Biochemist: The target is UPF0342 protein LOT_0200 from Lentilactobacillus, possibly just one domain of it. The binder is a minibinder of 78 residues. These are the starting sequences.
Target: MNEKMTATTNQLQAELIASDEFTEIQAAYEELKKNLDDYKVFNDFQHAQQNLQQKQMQGVQPTQEEIQNIQAIAGKMRDSKPISELMTKEKALSQLLSDINETVTKPISDLYKS
Starting binder: SELASVLRAIPIVLNNNYPASYYYTFRVPVLFEEVQDNEDAKKELEELVEKFFDAADSGNYKEAKKILDEIVDLGENS

Computed backbone of the complex, before any changes:
Amino acid sequence: MNEKMTATTNQLQAELIASDEFTEIQAAYEELKKNLDDYKVFNDFQHAQQNLQQKQMQGVQPTQEEIQNIQAIAGKMRDSKPISELMTKEKALSQLLSDINETVTKPISDLYKS
Amino acid sequence: SELASVLRAIPIVLNNNYPASYYYTFRVPVLFEEVQDNEDAKKELEELVEKFFDAADSGNYKEAKKILDEIVDLGENS
Repeated sequence: MNEKMTATTNQLQAELIASDEFTEIQAAYEELKKNLDDYKVFNDFQHAQQNLQQKQMQGVQPTQEEIQNIQAIAGKMRDSKPISELMTKEKALSQLLSDINETVTKPISDLYKS
Repeated sequence: SELASVLRAIPIVLNNNYPASYYYTFRVPVLFEEVQDNEDAKKELEELVEKFFDAADSGNYKEAKKILDEIVDLGENS
């Protein structure tokens, strides 16, 4: 990646870090850490989600036990206010990332529309 | 199971959008559980899941994401 493109990308990162979406998720994550039981449940979720993603990249089907496990973890997260609030902020940040990606990649998509 | 198939497709449809992947991997299993005792909601979920896979298999990931939002919103009406 050339120097000009690197500089522009670093500026975009700085704007992301300063955004409401990012700062609100940071605050929600710090609140979550104050409740050790909820923090453990969220860590279990992260590990389960990472396992699903890795199996997807390998073309391996998740087991029935793994699906039951993530469903049980998701239930605990629904019952946790700090986790549910964090997940709301995750959705908001996801939209910002989607907008950035769509803007950056639109010329590529447009190139193949003829 | 349908849940397993949907969860497997979420990271592909969302292509490196980790916050979105976390959100839908959380919300979709909760919704699948919530509709178990409501036959109308369960039927609607089955129809949305079919549409989701039709879009995902065609590479129409924008449409597949919209359908994930429709699936999650189904719980707000039940």
What does the site on the target look like?

Structural biologist: It is mostly helical. Greasy side chains such as F42, F45, L52, I67, I70, A74, M77, M87, L93 and L97 sit among many glutamines, with charges at R78, E90, K91 and E102. The binder covers it mainly with its first two helices and the loop between them. Nothing here is measured in a lab: the structures are modelled, and each effect is called from a structure prediction model's own score for the interface.

Biochemist: The starting design is the first reference. Its helix 2 holds Y23, Y24 and F26. What happens with Y23F, Y24F and F26D together?

Structural biologist: The triple mutant is far inferior by the predicted score, so the reference stays. In the reference, F26 packs against the target's F45, A74, M77, R78 and M87, Y23 against M87 and K91, and Y24 only grazes K91. The mutant's complex isn't predicted with confidence, so its new contacts can't be read. A likely factor is F26D, which puts a negative charge among mostly greasy side chains, but the trio doesn't isolate it.

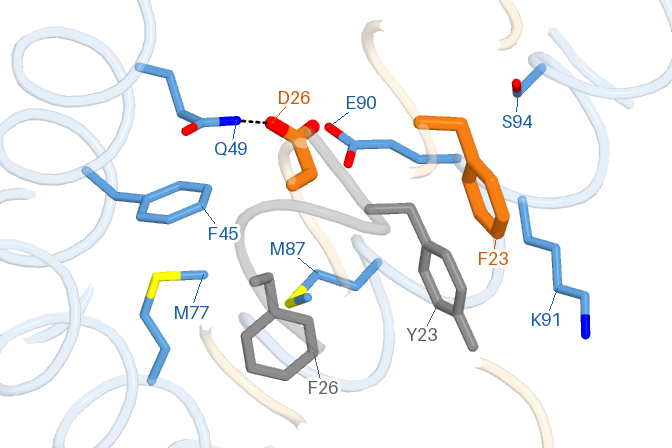
Close-up of binder substitutions F26D and Y23F, old side chains in gray and new ones in orange, with target residues including F45, M77, M87 and K91 in blue. These views use one predicted model apiece and draw its polar contacts as dashes; the text follows the consensus of the predictions, so the two can differ.

Biochemist: Next, L3H in helix 1 with V30Q and E34Q in helix 2.

Structural biologist: Together they are predicted to impair binding, and the reference is kept. L3 packs on the target's I67 and Q71; H3 keeps Q71, adding a hydrogen bond, but loses I67. Q30 still meets R78 but not A74, and Q34 has no lasting contact where E34 forms a salt bridge with R78. Losing that charge pairing probably hurts, though the three substitutions can't be separated.

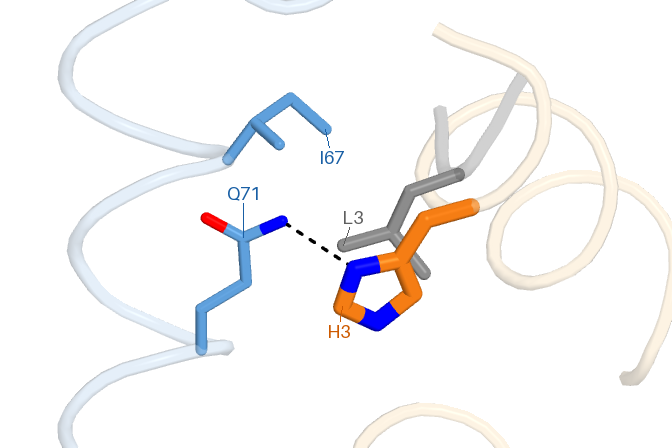
Close-up of binder substitution L3H, with target residues I67 and Q71.

Biochemist: And N17Y in the loop, with F26E and V30M in helix 2?

Structural biologist: This mutant strongly underperforms in silico, leaving the reference unchanged. N17 normally hydrogen-bonds to the backbone of the target's S94 and packs on S94 and L97, while V30 packs on A74 and R78. The model settles on no reliable complex for the mutant. As with aspartate, a charged glutamate at 26 looks ill-suited to the greasy surroundings, but N17Y or V30M could also contribute.

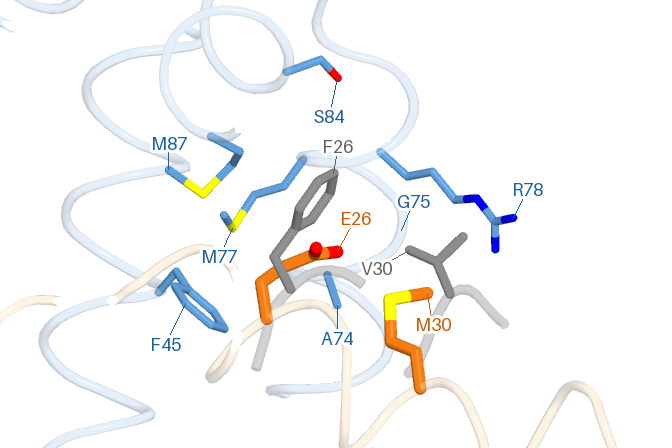
Close-up of binder substitutions F26E and V30M, with target residues including F45, A74, M77, R78 and M87.

Biochemist: What about Y24M, V30N and E34R, all in helix 2?

Structural biologist: The predicted effect is strongly negative, so nothing carries forward. Again the complex is too uncertain for its contacts to be read. E34R would set a positive side chain near the target's positive R78, where E34 makes a salt bridge. Repulsion is a plausible cause, with the other two substitutions still in play.

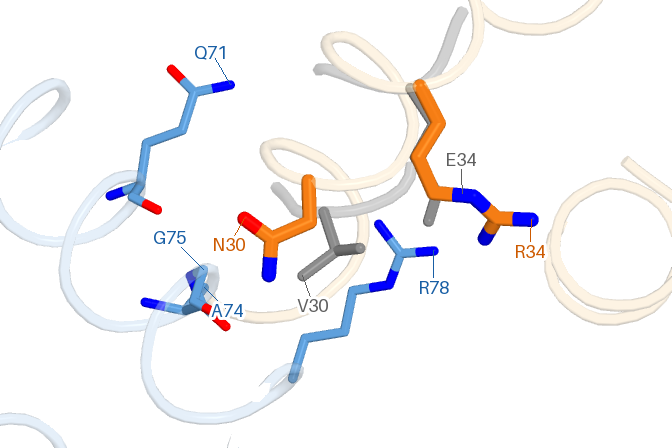
Close-up of binder substitutions V30N and E34R, the mutant laid onto the earlier design's pose, with target residues Q71, A74, G75 and R78.

Biochemist: Now a single substitution at the start of helix 2: P19L.

Structural biologist: It is inferior by the predicted score, and the reference holds. P19 packs on the target's E90, L93, S94 and L97. L19 keeps the first three but loses L97, and neighboring N17 no longer packs on S94 or L97. Both side chains are nonpolar, so the larger size of leucine may be what fits poorly.

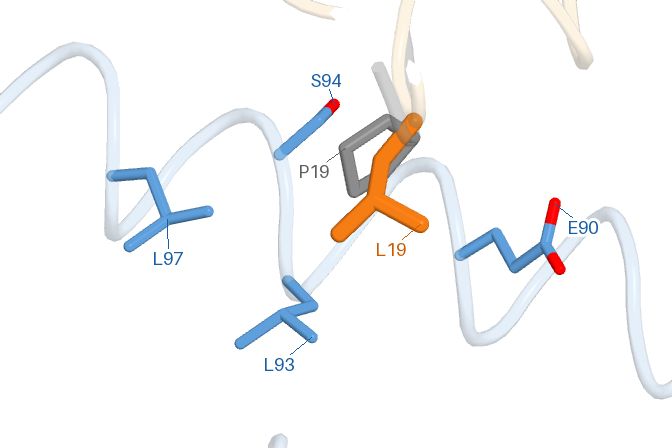
Close-up of binder substitution P19L, with target residues E90, L93, S94 and L97.

Biochemist: S21M, also alone, two residues further along?

Structural biologist: S21M is predicted to boost binding by a wide margin, and it becomes the reference. S21 only brushes the target's Q49; M21 lightly touches Q49 and Q53. Meanwhile L3 loses Q71 and Y22 loses F42. Methionine offers a longer, less polar side chain, but these light contacts don't explain so large a gain.

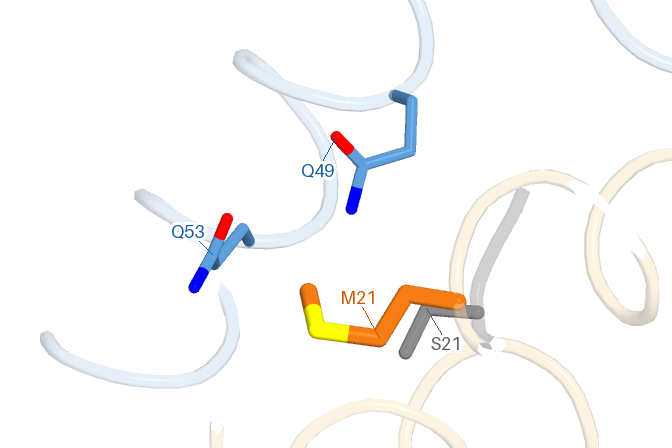
Close-up of binder substitution S21M, with target residues Q49 and Q53.

Biochemist: On that S21M reference, take R8Y in helix 1, N17Y in the loop and P19I in helix 2.

Structural biologist: The trio is far inferior in the predictions, so S21M remains the reference. R8 packs on the target's Q56 and Q61, N17 holds the S94 backbone, and P19 sits against E90, L93, S94 and L97. None of the replacements has a dependable predicted position. N17Y removes the side-chain amide that bonds to S94, which may matter, but the blame can't be assigned.

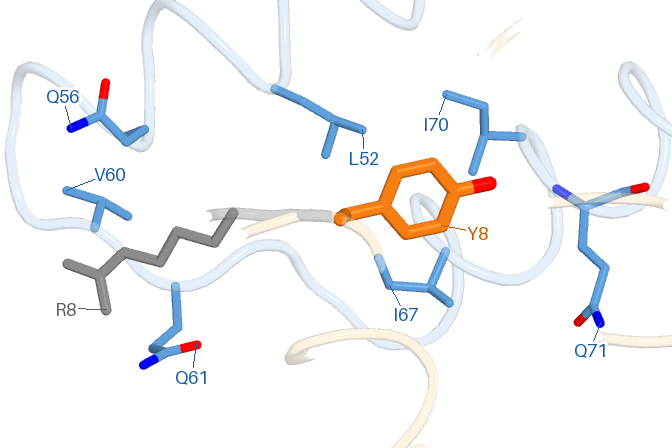
Close-up of binder substitution R8Y, the mutant laid onto the earlier design's pose, with target residues including L52, Q56, Q61 and I67.

Biochemist: P19L was tried on the starting design. What does it do on the S21M reference?

Structural biologist: P19L is predicted to diminish binding here too, this time by a large amount, and the reference stays. L19 packs on the target's E90 and L93 but loses S94 and L97. N17 also drops its hydrogen bond to the S94 backbone and its packing on L97, and P11 leaves Q53. Leucine's extra bulk remains a reasonable suspect.

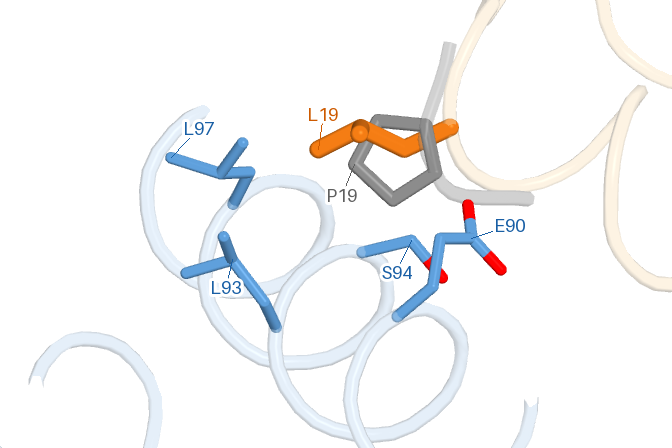
Close-up of binder substitution P19L in the S21M design, with target residues E90, L93, S94 and L97.

Biochemist: Then L3N in helix 1, with A20N and T25F in helix 2?

Structural biologist: This mutant underperforms in silico by a wide margin, and the reference is retained. There are gains: N20 packs on the target's E90, F25 adds I70 to F45 and Q49, Y22 reaches M87, and the binder's D73 forms a salt bridge with K91. Against that, N3 only skims Q71 where L3 packs on I67, L7 loses L52, I12 loses Q56, and N17 loses its bond to the S94 backbone. Polar asparagine is probably a poor substitute for leucine beside I67, but the trio leaves this unproven.

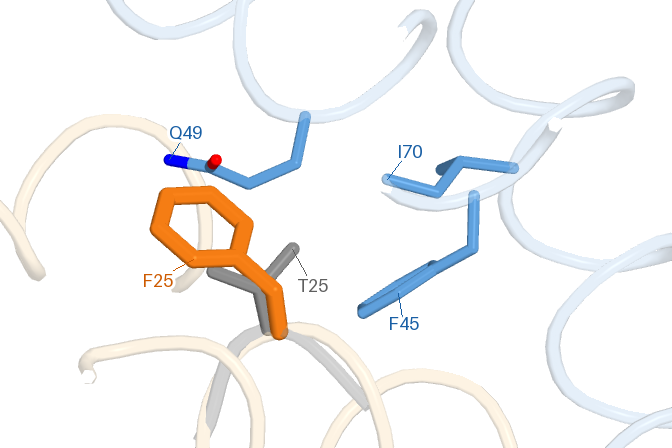
Close-up of binder substitution T25F, with target residues F45, Q49 and I70.

Biochemist: E47S, alone in helix 3?

Structural biologist: It scores about level with the reference in the predictions, so it isn't carried forward. Neither E47 nor S47 has a lasting contact with the target, which fits the lack of effect.

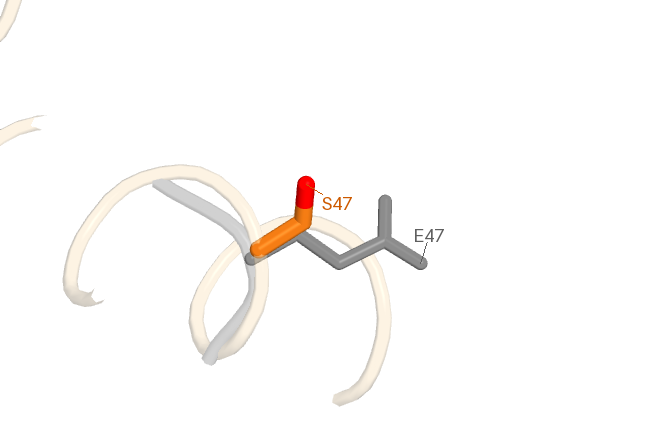
Close-up of binder substitution E47S, with no target residue close enough to be drawn.

Biochemist: Position 26 again, this time as a single substitution: F26M.

Structural biologist: F26M is predicted to impair binding severely, and the reference stands. M26 packs on the target's F42, F45 and M87 but gives up A74, M77 and R78, and the salt bridge between the binder's D69 and the target's K91 disappears. Methionine is nonpolar too, so greasiness alone doesn't seem to be enough; the aromatic ring may matter.

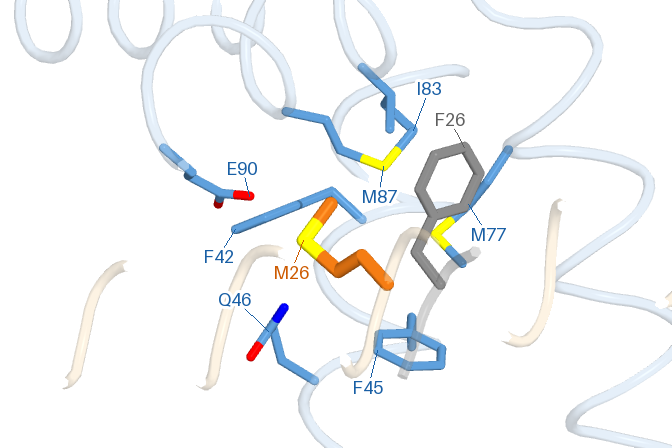
Close-up of binder substitution F26M, with target residues including F42, F45, M77, M87 and E90.

Biochemist: Next, R8G and P11F in helix 1 with Y22Q in helix 2.

Structural biologist: The combination is superior by the predicted score, and all three substitutions enter the reference. F11 packs on the target's Q49, L52, Q53 and Q56, where P11 meets only Q53. Q22 keeps a hydrogen bond to Q46, adds one to E90 and packs on F42, F45, Q49 and E90. G8 barely reaches Q56, L7 loses L52 and P29 loses A74. The larger aromatic side chain at 11 plausibly helps by covering more surface, but no single substitution earns the credit.

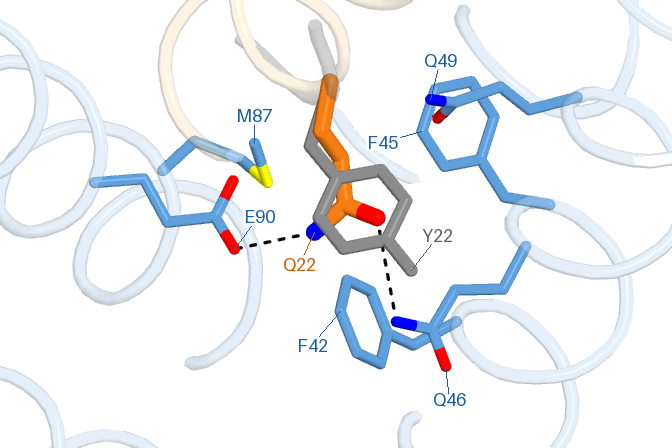
Close-up of binder substitution Y22Q, with target residues including F42, F45, Q46, Q49 and E90.

Biochemist: On that design, P29I and L31A in helix 2, with K43R in helix 3?

Structural biologist: The predicted effect is positive, so this mutant becomes the reference. I29 packs on the target's I70, Q71 and A74, whereas P29 packs on Q71 and bonds to it through its backbone. Positions 31 and 43 have no steady target contact before or after. There are losses as well: L3 from I67, V30 from A74, and E33's hydrogen bond to Q71. Isoleucine's larger greasy side chain suits I70 and A74, a possible source of the gain, though the trio isn't dissected.

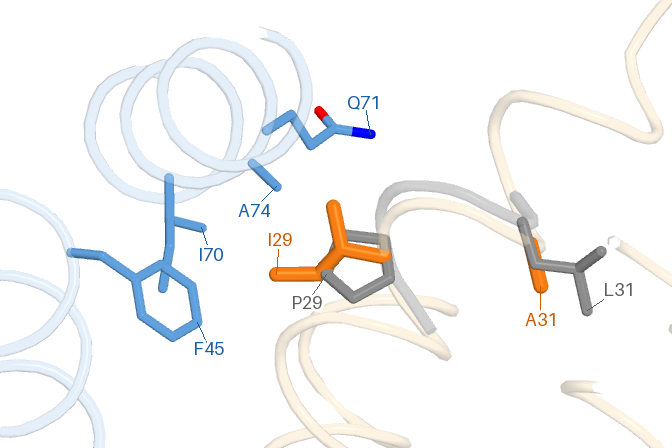
Close-up of binder substitutions P29I and L31A, with target residues F45, I70, Q71 and A74.

Biochemist: What do L3F, P19L and F26L do together?

Structural biologist: They are predicted to diminish binding, and the reference is unchanged. F3 packs on the target's I67 as well as Q71, and the binder's K65 gains a hydrogen bond to Q95. But L19 misses L97, L26 misses R78, N17 loses L97, and Q22 no longer packs on Q49 or E90. Replacing the aromatic ring at 26 may again be costly, though P19L is also present.

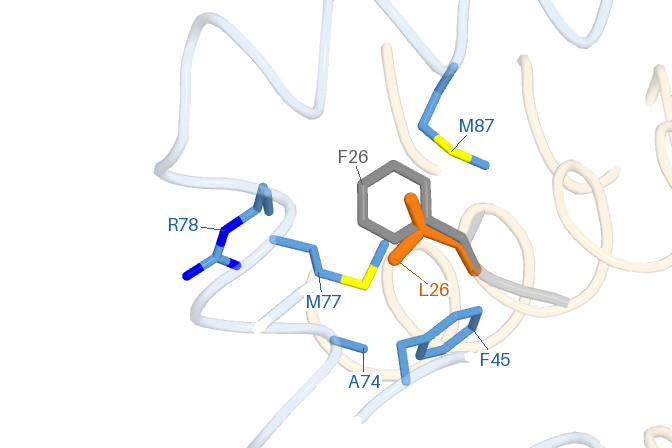
Close-up of binder substitution F26L, with target residues F45, A74, M77, R78 and M87.

Biochemist: And P19W, M21L and F26M, all in helix 2?

Structural biologist: The mutant is far inferior by the predicted score, so the reference remains. W19 only grazes the four target residues that P19 packs on. L21 loses its packing on Q53, though its backbone bonds to Q49, and M26 loses R78. N17 trades its bond to the S94 backbone for one to S94 itself and no longer packs there; I12 leaves Q56. Q22 does reach M87, and T25 bonds to Q49. Tryptophan is much larger than proline, which may explain the weak contact at 19, but not necessarily the whole result.

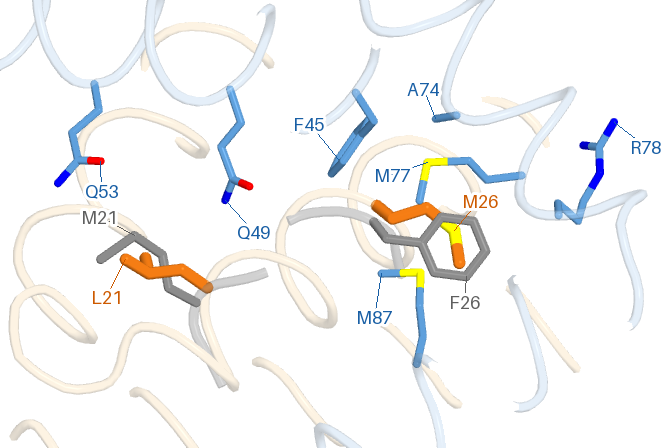
Close-up of binder substitutions F26M and M21L, with target residues including F45, Q49, Q53, M77 and M87.

Biochemist: Now V6A and F11N in helix 1, with Q22Y in helix 2.

Structural biologist: This trio strongly underperforms in silico and isn't carried forward. Y22 actually touches more of the target, adding Q46 and M87, with hydrogen bonds to Q50 and, through its backbone, to E90. L3 also regains I67. However, N11 loses Q49 and L52, and N17 loses all its listed contacts with S94 and L97. Position 6 has no steady contact either way. Swapping an aromatic side chain for a small polar one at 11 is a plausible weakness, but the contacts don't settle the cause.

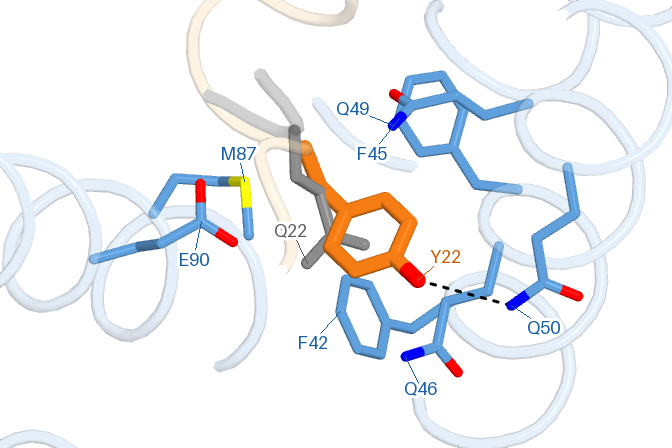
Close-up of binder substitution Q22Y, with target residues including F42, F45, Q46, M87 and E90.

Biochemist: Which design stands as the best overall?

Structural biologist: The one carrying S21M, R8G, P11F, Y22Q, P29I, L31A and K43R. It is far superior to the starting design by the predicted score, and its modelled interface is confident.
Final binder: SELASVLGAIFIVLNNNYPAMQYYTFRVIVAFEEVQDNEDAKRELEELVEKFFDAADSGNYKEAKKILDEIVDLGENS

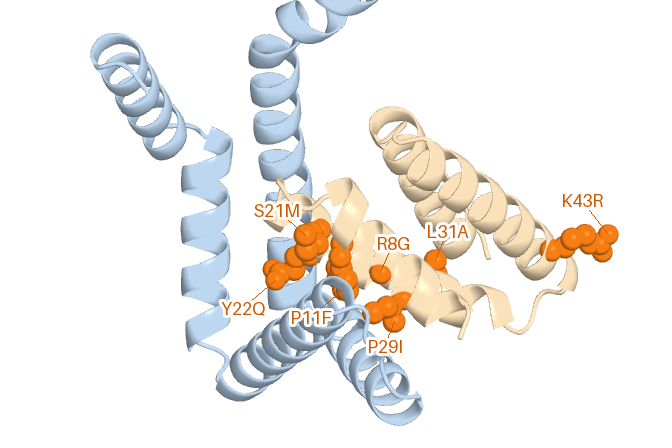
The whole final complex, target in pale blue and binder in pale orange, with the side chains that differ from the start shown as orange spheres.

Biochemist: So what does this target want from a binder?

Structural biologist: The predictions most clearly favor phenylalanine at 26, packed among the target's F45, A74, M77, R78 and M87. Methionine alone does badly there, and the mutants with leucine, aspartate or glutamate also fall short, though in company. Proline at 19 is the other firm choice: leucine fails alone twice, and isoleucine and tryptophan appear only in losing trios. Methionine at 21 is strongly favored over serine, for reasons the contacts leave open.

Other preferences are tentative because the substitutions came together. They include a large aromatic at 11 over Q49, L52 and Q53, a greasy side chain at 29 against I70 and A74, and glutamine at 22, able to hydrogen-bond to Q46 and E90. It also looks wise to keep leucine at 3, asparagine at 17 for the S94 backbone, and glutamate at 34 opposite R78. D69 facing K91 and K62 facing E102 offer matching charges, but neither is tested directly. What the predictions advise against is bulk at 19, losing the ring at 26, and, more cautiously, a positive charge facing R78. Position 47, away from the target, appears free to vary, at least to serine.